# Designing a binder around a tryptophan on a DinB-family protein

The landmark of this site is a tryptophan on a target helix, with leucine, methionine and tyrosine side chains close by in the sequence. The target is a DinB family protein from Saprospirales, and the binder is a 65-residue miniprotein. No experiment has checked any of this: structures and outcomes alike are computed.

Target sequence: MNNPYLQGLIRRIEKVSQEAEDTFGNLSNEQLNWKLNHEKWSIGECLDHLIVSNATYFPQFEQMTHGAKRKTLWESLPGWPQLCGYMLLQTITPEPRHKLSAPAVFIPQRSEVPPTIVVEFIAHNQLFIKYLREIDAIDHRRTIMTSPANSIITYSLYDACHILTNHEERHLRQAKRVMELEEFPLFKE

Starting binder sequence: MSEKEFFERALELLLDVLKAAKESGDDDSAEVILEMIDELMYLMEKKNEDDEELFERFRRRVREI

That landmark is the target's Trp80. In the starting model, binder helix 1 meets it through Leu13, Leu14 and Val17, while helix 2 adds Met36. Phe6 and Ala10 extend helix 1's contacts to the target's Tyr86 and Leu83. Further along helix 2, the binder's Asp38 and Glu39 form salt bridges with the target's Arg97. Each mutant below is compared with the template, the best design so far.

## Tyrosine 42 to glutamine, leucine 43 to isoleucine, lysine 46 to asparagine

What do these three mutations do along helix 2?

Prediction: the mutant is a better predicted binder and becomes the template. Tyr42 packed against the target's Arg97, whereas Gln42 only grazes His98. Residue 43 keeps Gln90 and trades Thr91 for Met87. Lys46 had no steady contact; Asn46 lightly touches Arg97. Elsewhere, Phe7 gains Tyr86 and Glu39 loses its salt bridge. Removing lysine's positive charge near Arg97 may help, but the three effects cannot be separated.

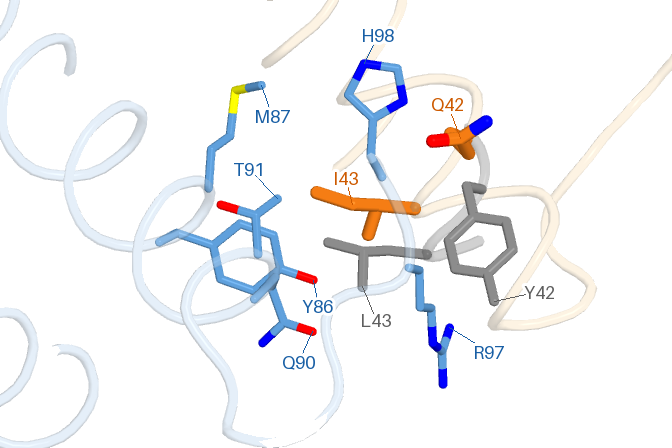
Tyrosine 42 to glutamine and leucine 43 to isoleucine, old side chains gray and new ones orange, near the target's Met87, Gln90, Arg97 and His98 in blue. These views use one predicted model apiece and draw its polar contacts as dashes; the text goes by what most predictions agree on, which may be fewer bonds.

## Leucine 40 to tryptophan, isoleucine 43 to lysine, lysine 47 to serine

How does helix 2 respond to a large aromatic, a new charge and a shortened side chain?

Prediction: a large predicted loss, so the template stays. Leu40 packs on the target's Met87, Ile43 on Met87 and Gln90, and Lys47 lightly touches Tyr86 and Gln90. The mutant has no reliable modelled interface to compare. Lysine's charge probably suits Met87 poorly, though the tryptophan could matter as much.

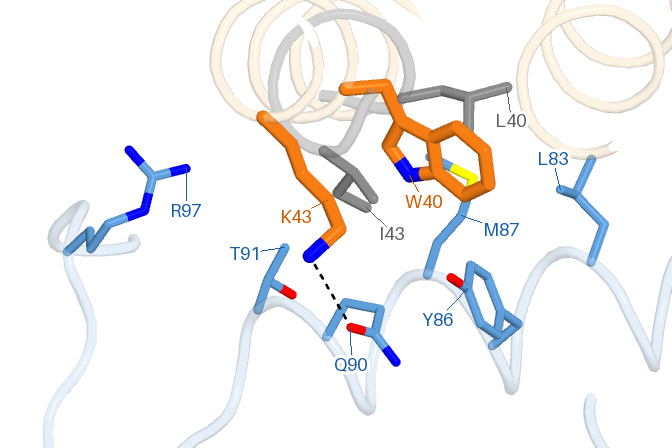
Leucine 40 to tryptophan and isoleucine 43 to lysine, near the target's Leu83, Met87 and Gln90.

## Valine 32 to threonine, glutamate 39 to leucine

Can helix 2 use a small polar group at one position and a nonpolar one at another?

Prediction: binding is predicted to improve, and this mutant is the new template. Val32 packed on the target's Asn150, Ile152 and Ile153; Thr32 hydrogen-bonds to Asn150 and keeps both isoleucines. Glu39 had only a slight contact with Met87, while Leu39 packs on Met87, Thr91 and Leu100. Ile43 also regains Thr91, though Met36 loses Ile153. Nonpolar leucine likely suits Met87 and Leu100 better than a charge does, but neither mutation is tested alone.

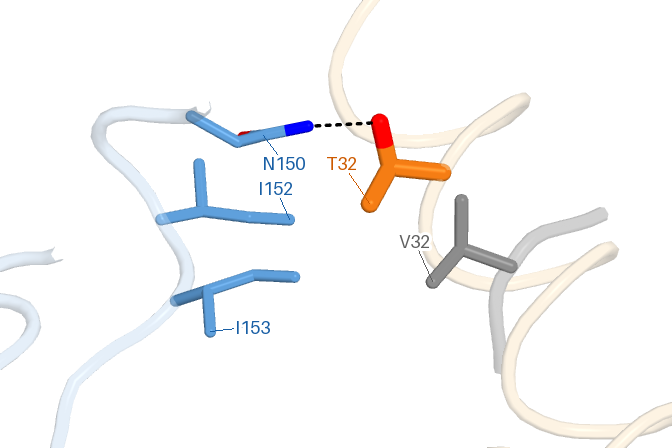
Valine 32 to threonine, beside the target's Asn150, Ile152 and Ile153.

## Leucine 13 to tryptophan, arginine 57 to glutamate

Is there room for a bigger side chain on helix 1, alongside a charge reversal on helix 3?

Prediction: computed binding goes down sharply, and the template is kept. Leu13 packs on the target's Gly79 and Trp80, while Arg57 has no steady contact. The model gives no dependable placement for the mutant. Tryptophan's bulk is a plausible problem, but the pair leaves that open.

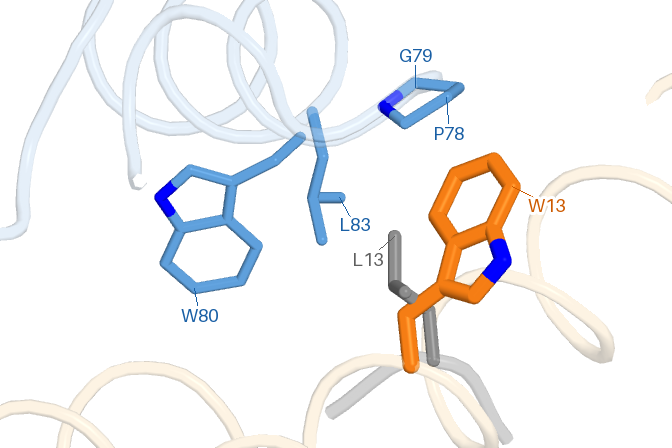
Leucine 13 to tryptophan, near the target's Pro78, Gly79, Trp80 and Leu83.

## Alanine 10 to glycine, leucine 13 to tryptophan, isoleucine 33 to leucine

Does trimming a neighbor on helix 1, and reshaping a side chain on helix 2, change how Trp13 fares?

Prediction: this combination is damaging, by a wide margin, and the template holds. Ala10 packs on the target's Leu83, Leu13 on Gly79 and Trp80, and Ile33 on Ile152. Again the predicted complex is too uncertain to show what replaces those contacts, so no single mutation can be blamed.

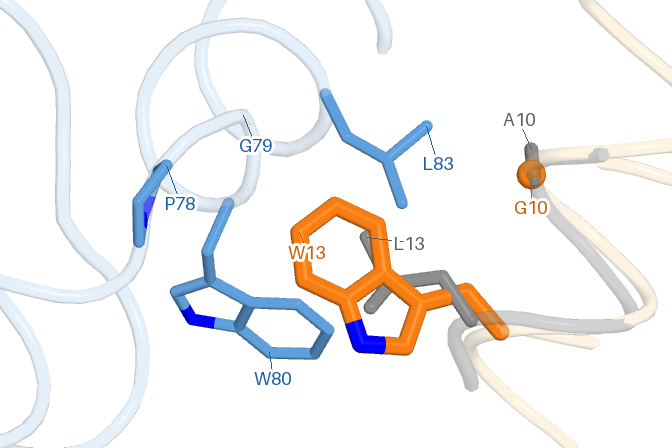
Alanine 10 to glycine and leucine 13 to tryptophan, near the target's Gly79, Trp80 and Leu83.

## Alanine 10 to glycine, leucine 13 to tryptophan

What if Ile33 is left alone?

Prediction: the mutant is still a far poorer predicted binder, and the template does not change. This time the contacts can be read. Gly10 keeps only a faint touch on the target's Leu83, while Trp13 holds Gly79 and Trp80 and adds Leu77. Thr32 also packs on Asn150. More contact at position 13 does not bring a better prediction, and the contact list does not explain the size of the drop.

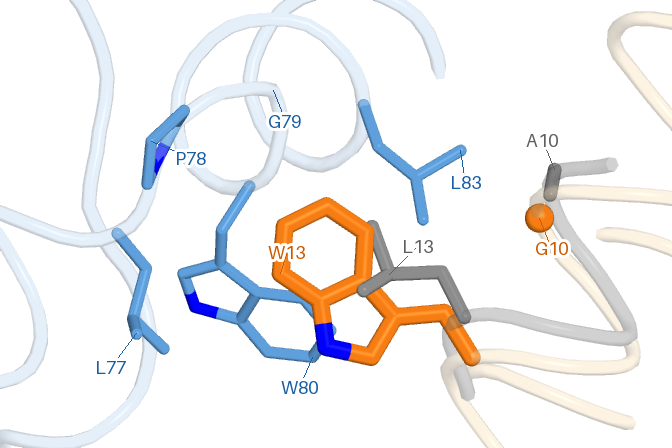
Alanine 10 to glycine and leucine 13 to tryptophan, with the target's Leu77, Gly79, Trp80 and Leu83.

## Serine 2 to threonine, leucine 13 to tryptophan

How does Trp13 fare beside a small change near the binder's start?

Prediction: a large predicted loss; the template remains. Ser2 sits in a loop without steady target contact, so Leu13, which packs on the target's Gly79 and Trp80, is the likelier source of trouble. The mutant's own contacts cannot be judged, because its modelled pose is unreliable.

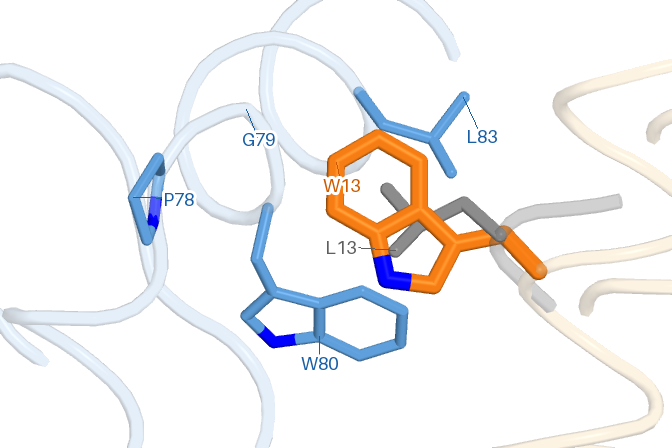
Leucine 13 to tryptophan, near the target's Pro78, Gly79 and Trp80.

## Leucine 13 to tryptophan, serine 29 to threonine, isoleucine 33 to leucine

Do two adjustments on helix 2 alter the picture for Trp13?

Prediction: binding is strongly impaired in the model, and the template stands. Trp13 again adds the target's Leu77 to Gly79 and Trp80. Thr29 keeps Ile152, and Leu33 keeps it while adding Trp80. However, Val17 loses Trp80. The larger Trp13 may be crowding its neighbor, though three mutations changed together.

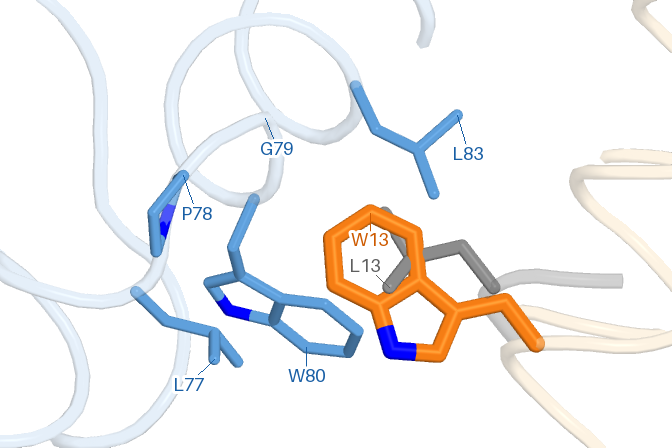
Leucine 13 to tryptophan, near the target's Leu77, Gly79 and Trp80.

## Serine 2 to threonine, alanine 10 to glycine

What do these two small changes do when Leu13 is kept?

Prediction: the pair is tolerated, with computed binding about the same, so the template is retained. Position 2 has no steady contact before or after. Ala10's packing on the target's Leu83 fades to a light touch in Gly10, which has no side chain to offer. That lost contact seems to cost little here.

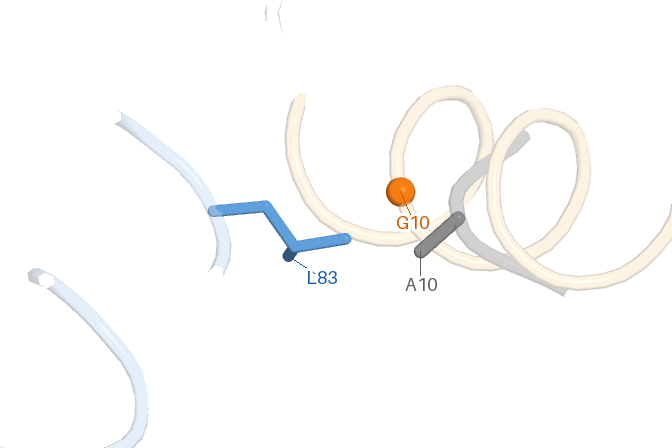
Alanine 10 to glycine, beside the target's Leu83.

## Leucine 13 to tryptophan, glutamate 45 to valine

And Trp13 paired with a lost charge on helix 2?

Prediction: no clear change, and the template carries on. Trp13 packs on the target's Leu77, Gly79, Trp80 and Leu83, while Ala10 gives up Leu83. Residue 45 has no steady contact as either glutamate or valine. Why this pairing escapes the penalty seen in the other Trp13 mutants is not visible in the contacts.

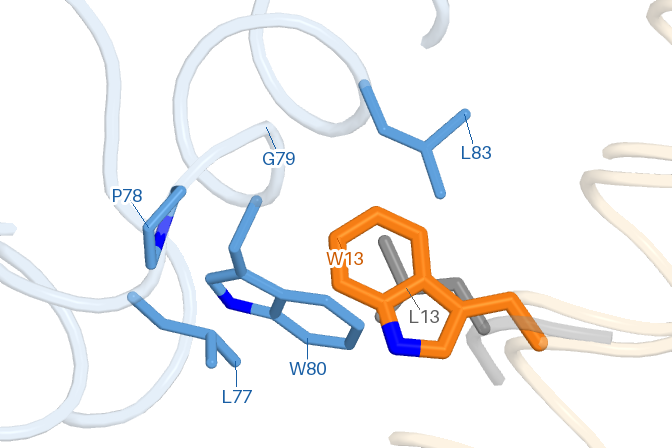
Leucine 13 to tryptophan, with the target's Leu77, Gly79, Trp80 and Leu83.

## Alanine 10 to aspartate, leucine 14 to methionine

Can helix 1 take a charge and a more flexible nonpolar side chain?

Prediction: the mutant is a poorer predicted binder, leaving the template in place. Asp10 still packs on the target's Leu83. Met14 keeps Leu83 but exchanges Trp80 for Met87. Phe6 and Phe7 both lose Tyr86, and Thr32 loses Ile152. New contacts appear too: Val17 with Ile152, Ile33 with Trp80, and a Glu35 hydrogen bond to Ser101. A charge beside nonpolar Leu83 is a plausible cost, but Met14 may share it.

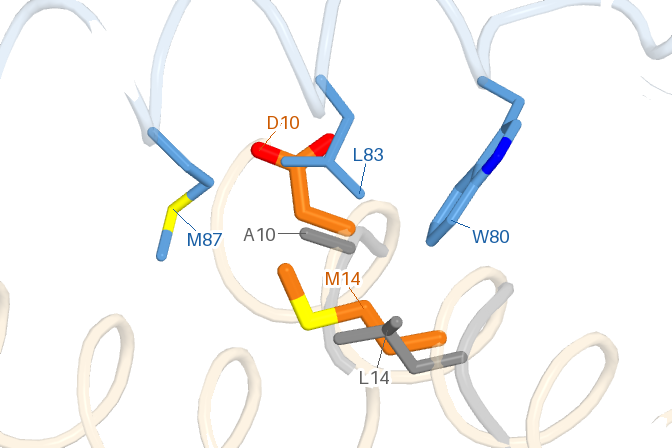
Alanine 10 to aspartate and leucine 14 to methionine, near the target's Trp80, Leu83 and Met87.

## Leucine 39 to glutamate, leucine 40 to glutamine, asparagine 46 to glutamine

What happens when helix 2 turns more polar?

Prediction: the change is severely damaging, and the template is unchanged. Leu39 packs on the target's Met87, Thr91 and Leu100, Leu40 packs on Met87, and Asn46 packs on and hydrogen-bonds to His98. No trustworthy pose emerges for the mutant. Losing two nonpolar side chains near Met87 is a likely contributor, with Gln46 an unresolved third.

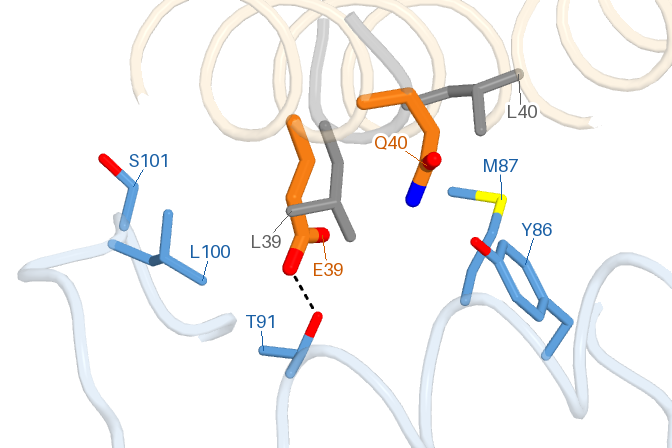
Leucine 39 to glutamate and leucine 40 to glutamine, near the target's Met87, Thr91 and Leu100.

## Valine 17 to leucine, serine 29 to threonine, glutamine 42 to glutamate

Do slightly larger side chains and a new negative charge suit the site?

Prediction: computed binding goes down, and the template is kept. Leu17 retains the target's Trp74 and Trp80 and adds Leu77; Thr29 retains Ile152 and adds Trp74. Glu42 swaps Leu100 for packing and a hydrogen bond with His98. Ile33 shifts from Ile152 to Trp80, and Met36 gains Ile153. The contacts, mostly kept or increased, do not explain the loss.

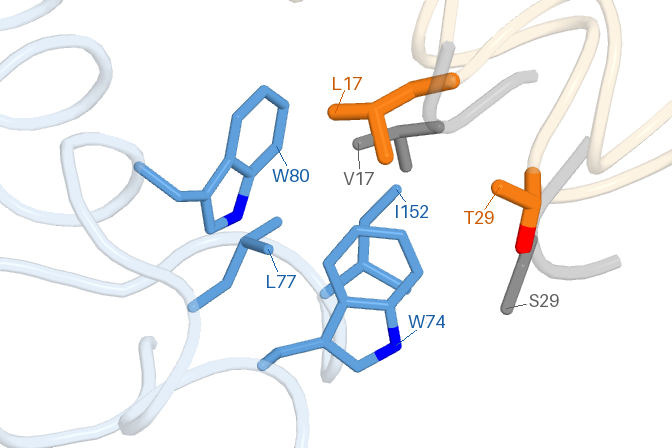
Valine 17 to leucine and serine 29 to threonine, near the target's Trp74, Leu77, Trp80 and Ile152.

## Phenylalanine 7 to alanine, leucine 13 to arginine

What follows from removing an aromatic and adding a positive charge on helix 1?

Prediction: a large predicted loss, with the template untouched. Phe7 packs on the target's Tyr86, a contact Ala7 lacks. Arg13 gives up Gly79 and Trp80 for Leu77, Leu83 and a hydrogen bond to the backbone of Pro78. Lys47 also gains a hydrogen bond to Gln90. Losing an aromatic and a nonpolar side chain probably outweighs these polar gains, in unknown proportions.

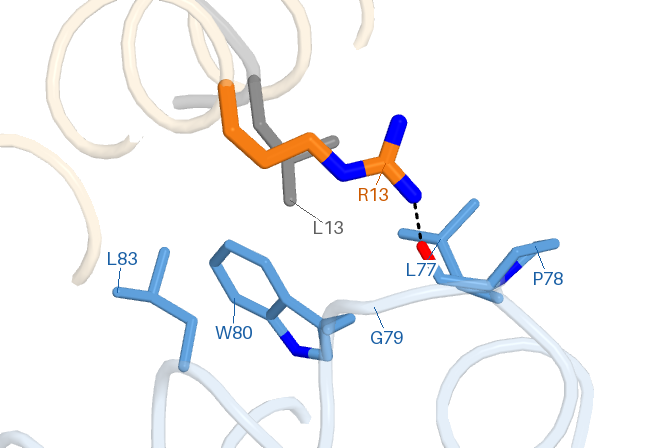
Leucine 13 to arginine, near the target's Leu77, Pro78, Gly79, Trp80 and Leu83.

## Glutamate 3 to leucine, glutamate 45 to aspartate, lysine 47 to glutamate

How much do positions at the edge of the interface matter?

Prediction: the mutant is a far poorer predicted binder, and the template survives. Glu3 barely reaches the target's Tyr86, and Leu3 does not reach it steadily. Lys47's light contacts with Tyr86 and Gln90 vanish in Glu47. Residue 45 touches nothing steadily either way, while Ile43 loses Thr91. Such modest contact changes do not account for so large a drop.

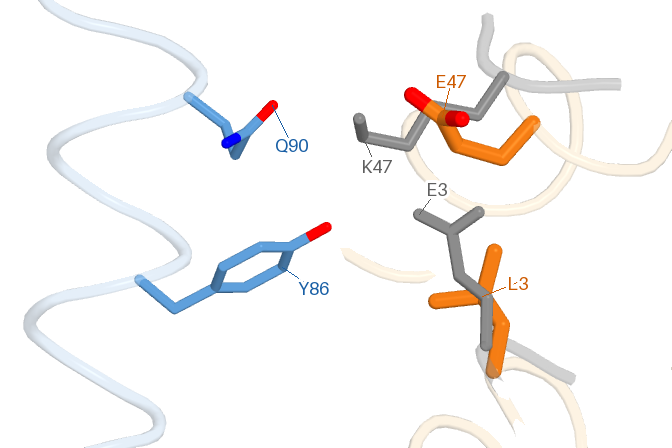
Glutamate 3 to leucine and lysine 47 to glutamate, near the target's Tyr86 and Gln90.

## Valine 17 to tryptophan, leucine 39 to aspartate, asparagine 46 to aspartate

Can the site take an aromatic on helix 1 together with two acids on helix 2?

Prediction: strongly damaging, so the template persists. Val17 packs on the target's Trp74 and Trp80, Leu39 on Met87, Thr91 and Leu100, and Asn46 bonds with His98. The mutant's interface is not confidently modelled. A charge replacing nonpolar Leu39 is a reasonable suspect, not an isolated cause.

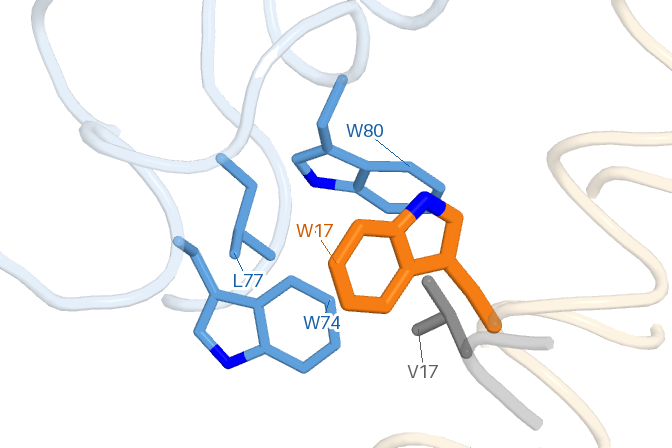
Valine 17 to tryptophan, near the target's Trp74, Leu77 and Trp80.

## Leucine 40 to phenylalanine, isoleucine 43 to leucine

Does the middle of helix 2 accept other nonpolar shapes?

Prediction: the pair is predicted to impair binding, and the template stays. Phe40 keeps the target's Met87 and adds Leu83. Leu43 keeps Met87 and Gln90 but trades Thr91 for Leu100. Farther away, Phe7 loses Tyr86 and Thr32 loses Ile153. Those distant losses may offset the local gain, though the contacts do not settle it.

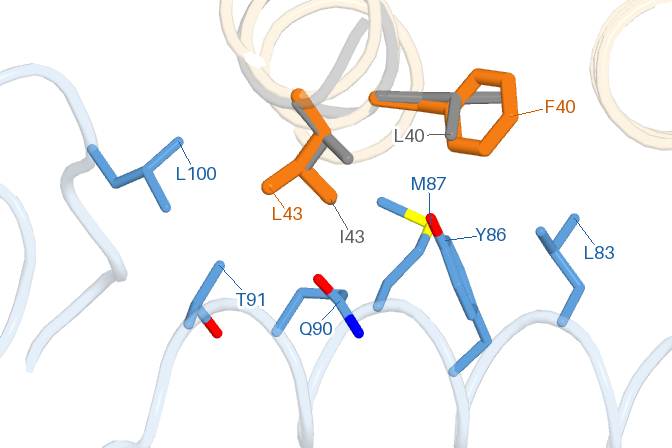
Leucine 40 to phenylalanine and isoleucine 43 to leucine, near the target's Leu83, Met87, Thr91 and Leu100.

## The best design

The overall best is the template set by threonine 32 and leucine 39, which also carries glutamine 42, isoleucine 43 and asparagine 46. It is a better predicted binder than the start, with a confidently modelled interface.

Final binder sequence: MSEKEFFERALELLLDVLKAAKESGDDDSAETILEMIDLLMQIMENKNEDDEELFERFRRRVREI

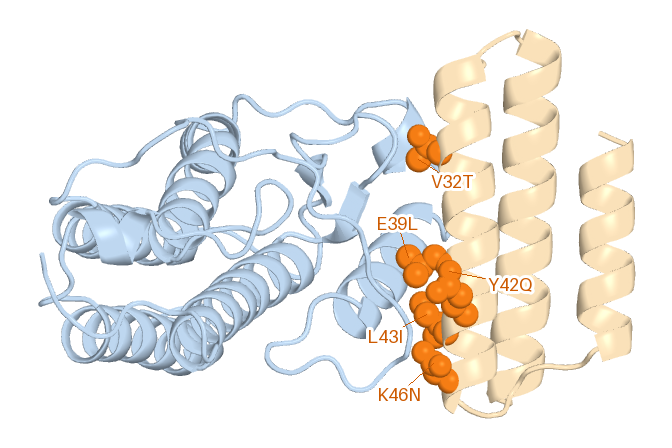
The whole complex, target pale blue and binder pale orange, with the side chains that differ from the start as orange spheres.

## What this target wants from a binder

The predictions favor a nonpolar face on helix 1: Phe6 and Phe7 against the target's Tyr86, and Leu13, Leu14 and Val17 around Trp80. Leucine is the safest choice at 13. Tryptophan there goes with a large loss in every pairing but one, and arginine fares badly alongside the loss of Phe7. Position 10 appears to tolerate glycine, while aspartate is doubtful.

On helix 2, they favor leucine at 39 and 40 and isoleucine at 43, facing Met87 and its neighbors. Avoid charged or strongly polar replacements there, since every mutant carrying one from this template scores as a large loss, always in company. Thr32 suits Asn150 and the isoleucines beside it, and Asn46 suits His98, though neither is tested alone. Finally, more contact is not automatically better: several mutants gain contacts and still lose predicted binding.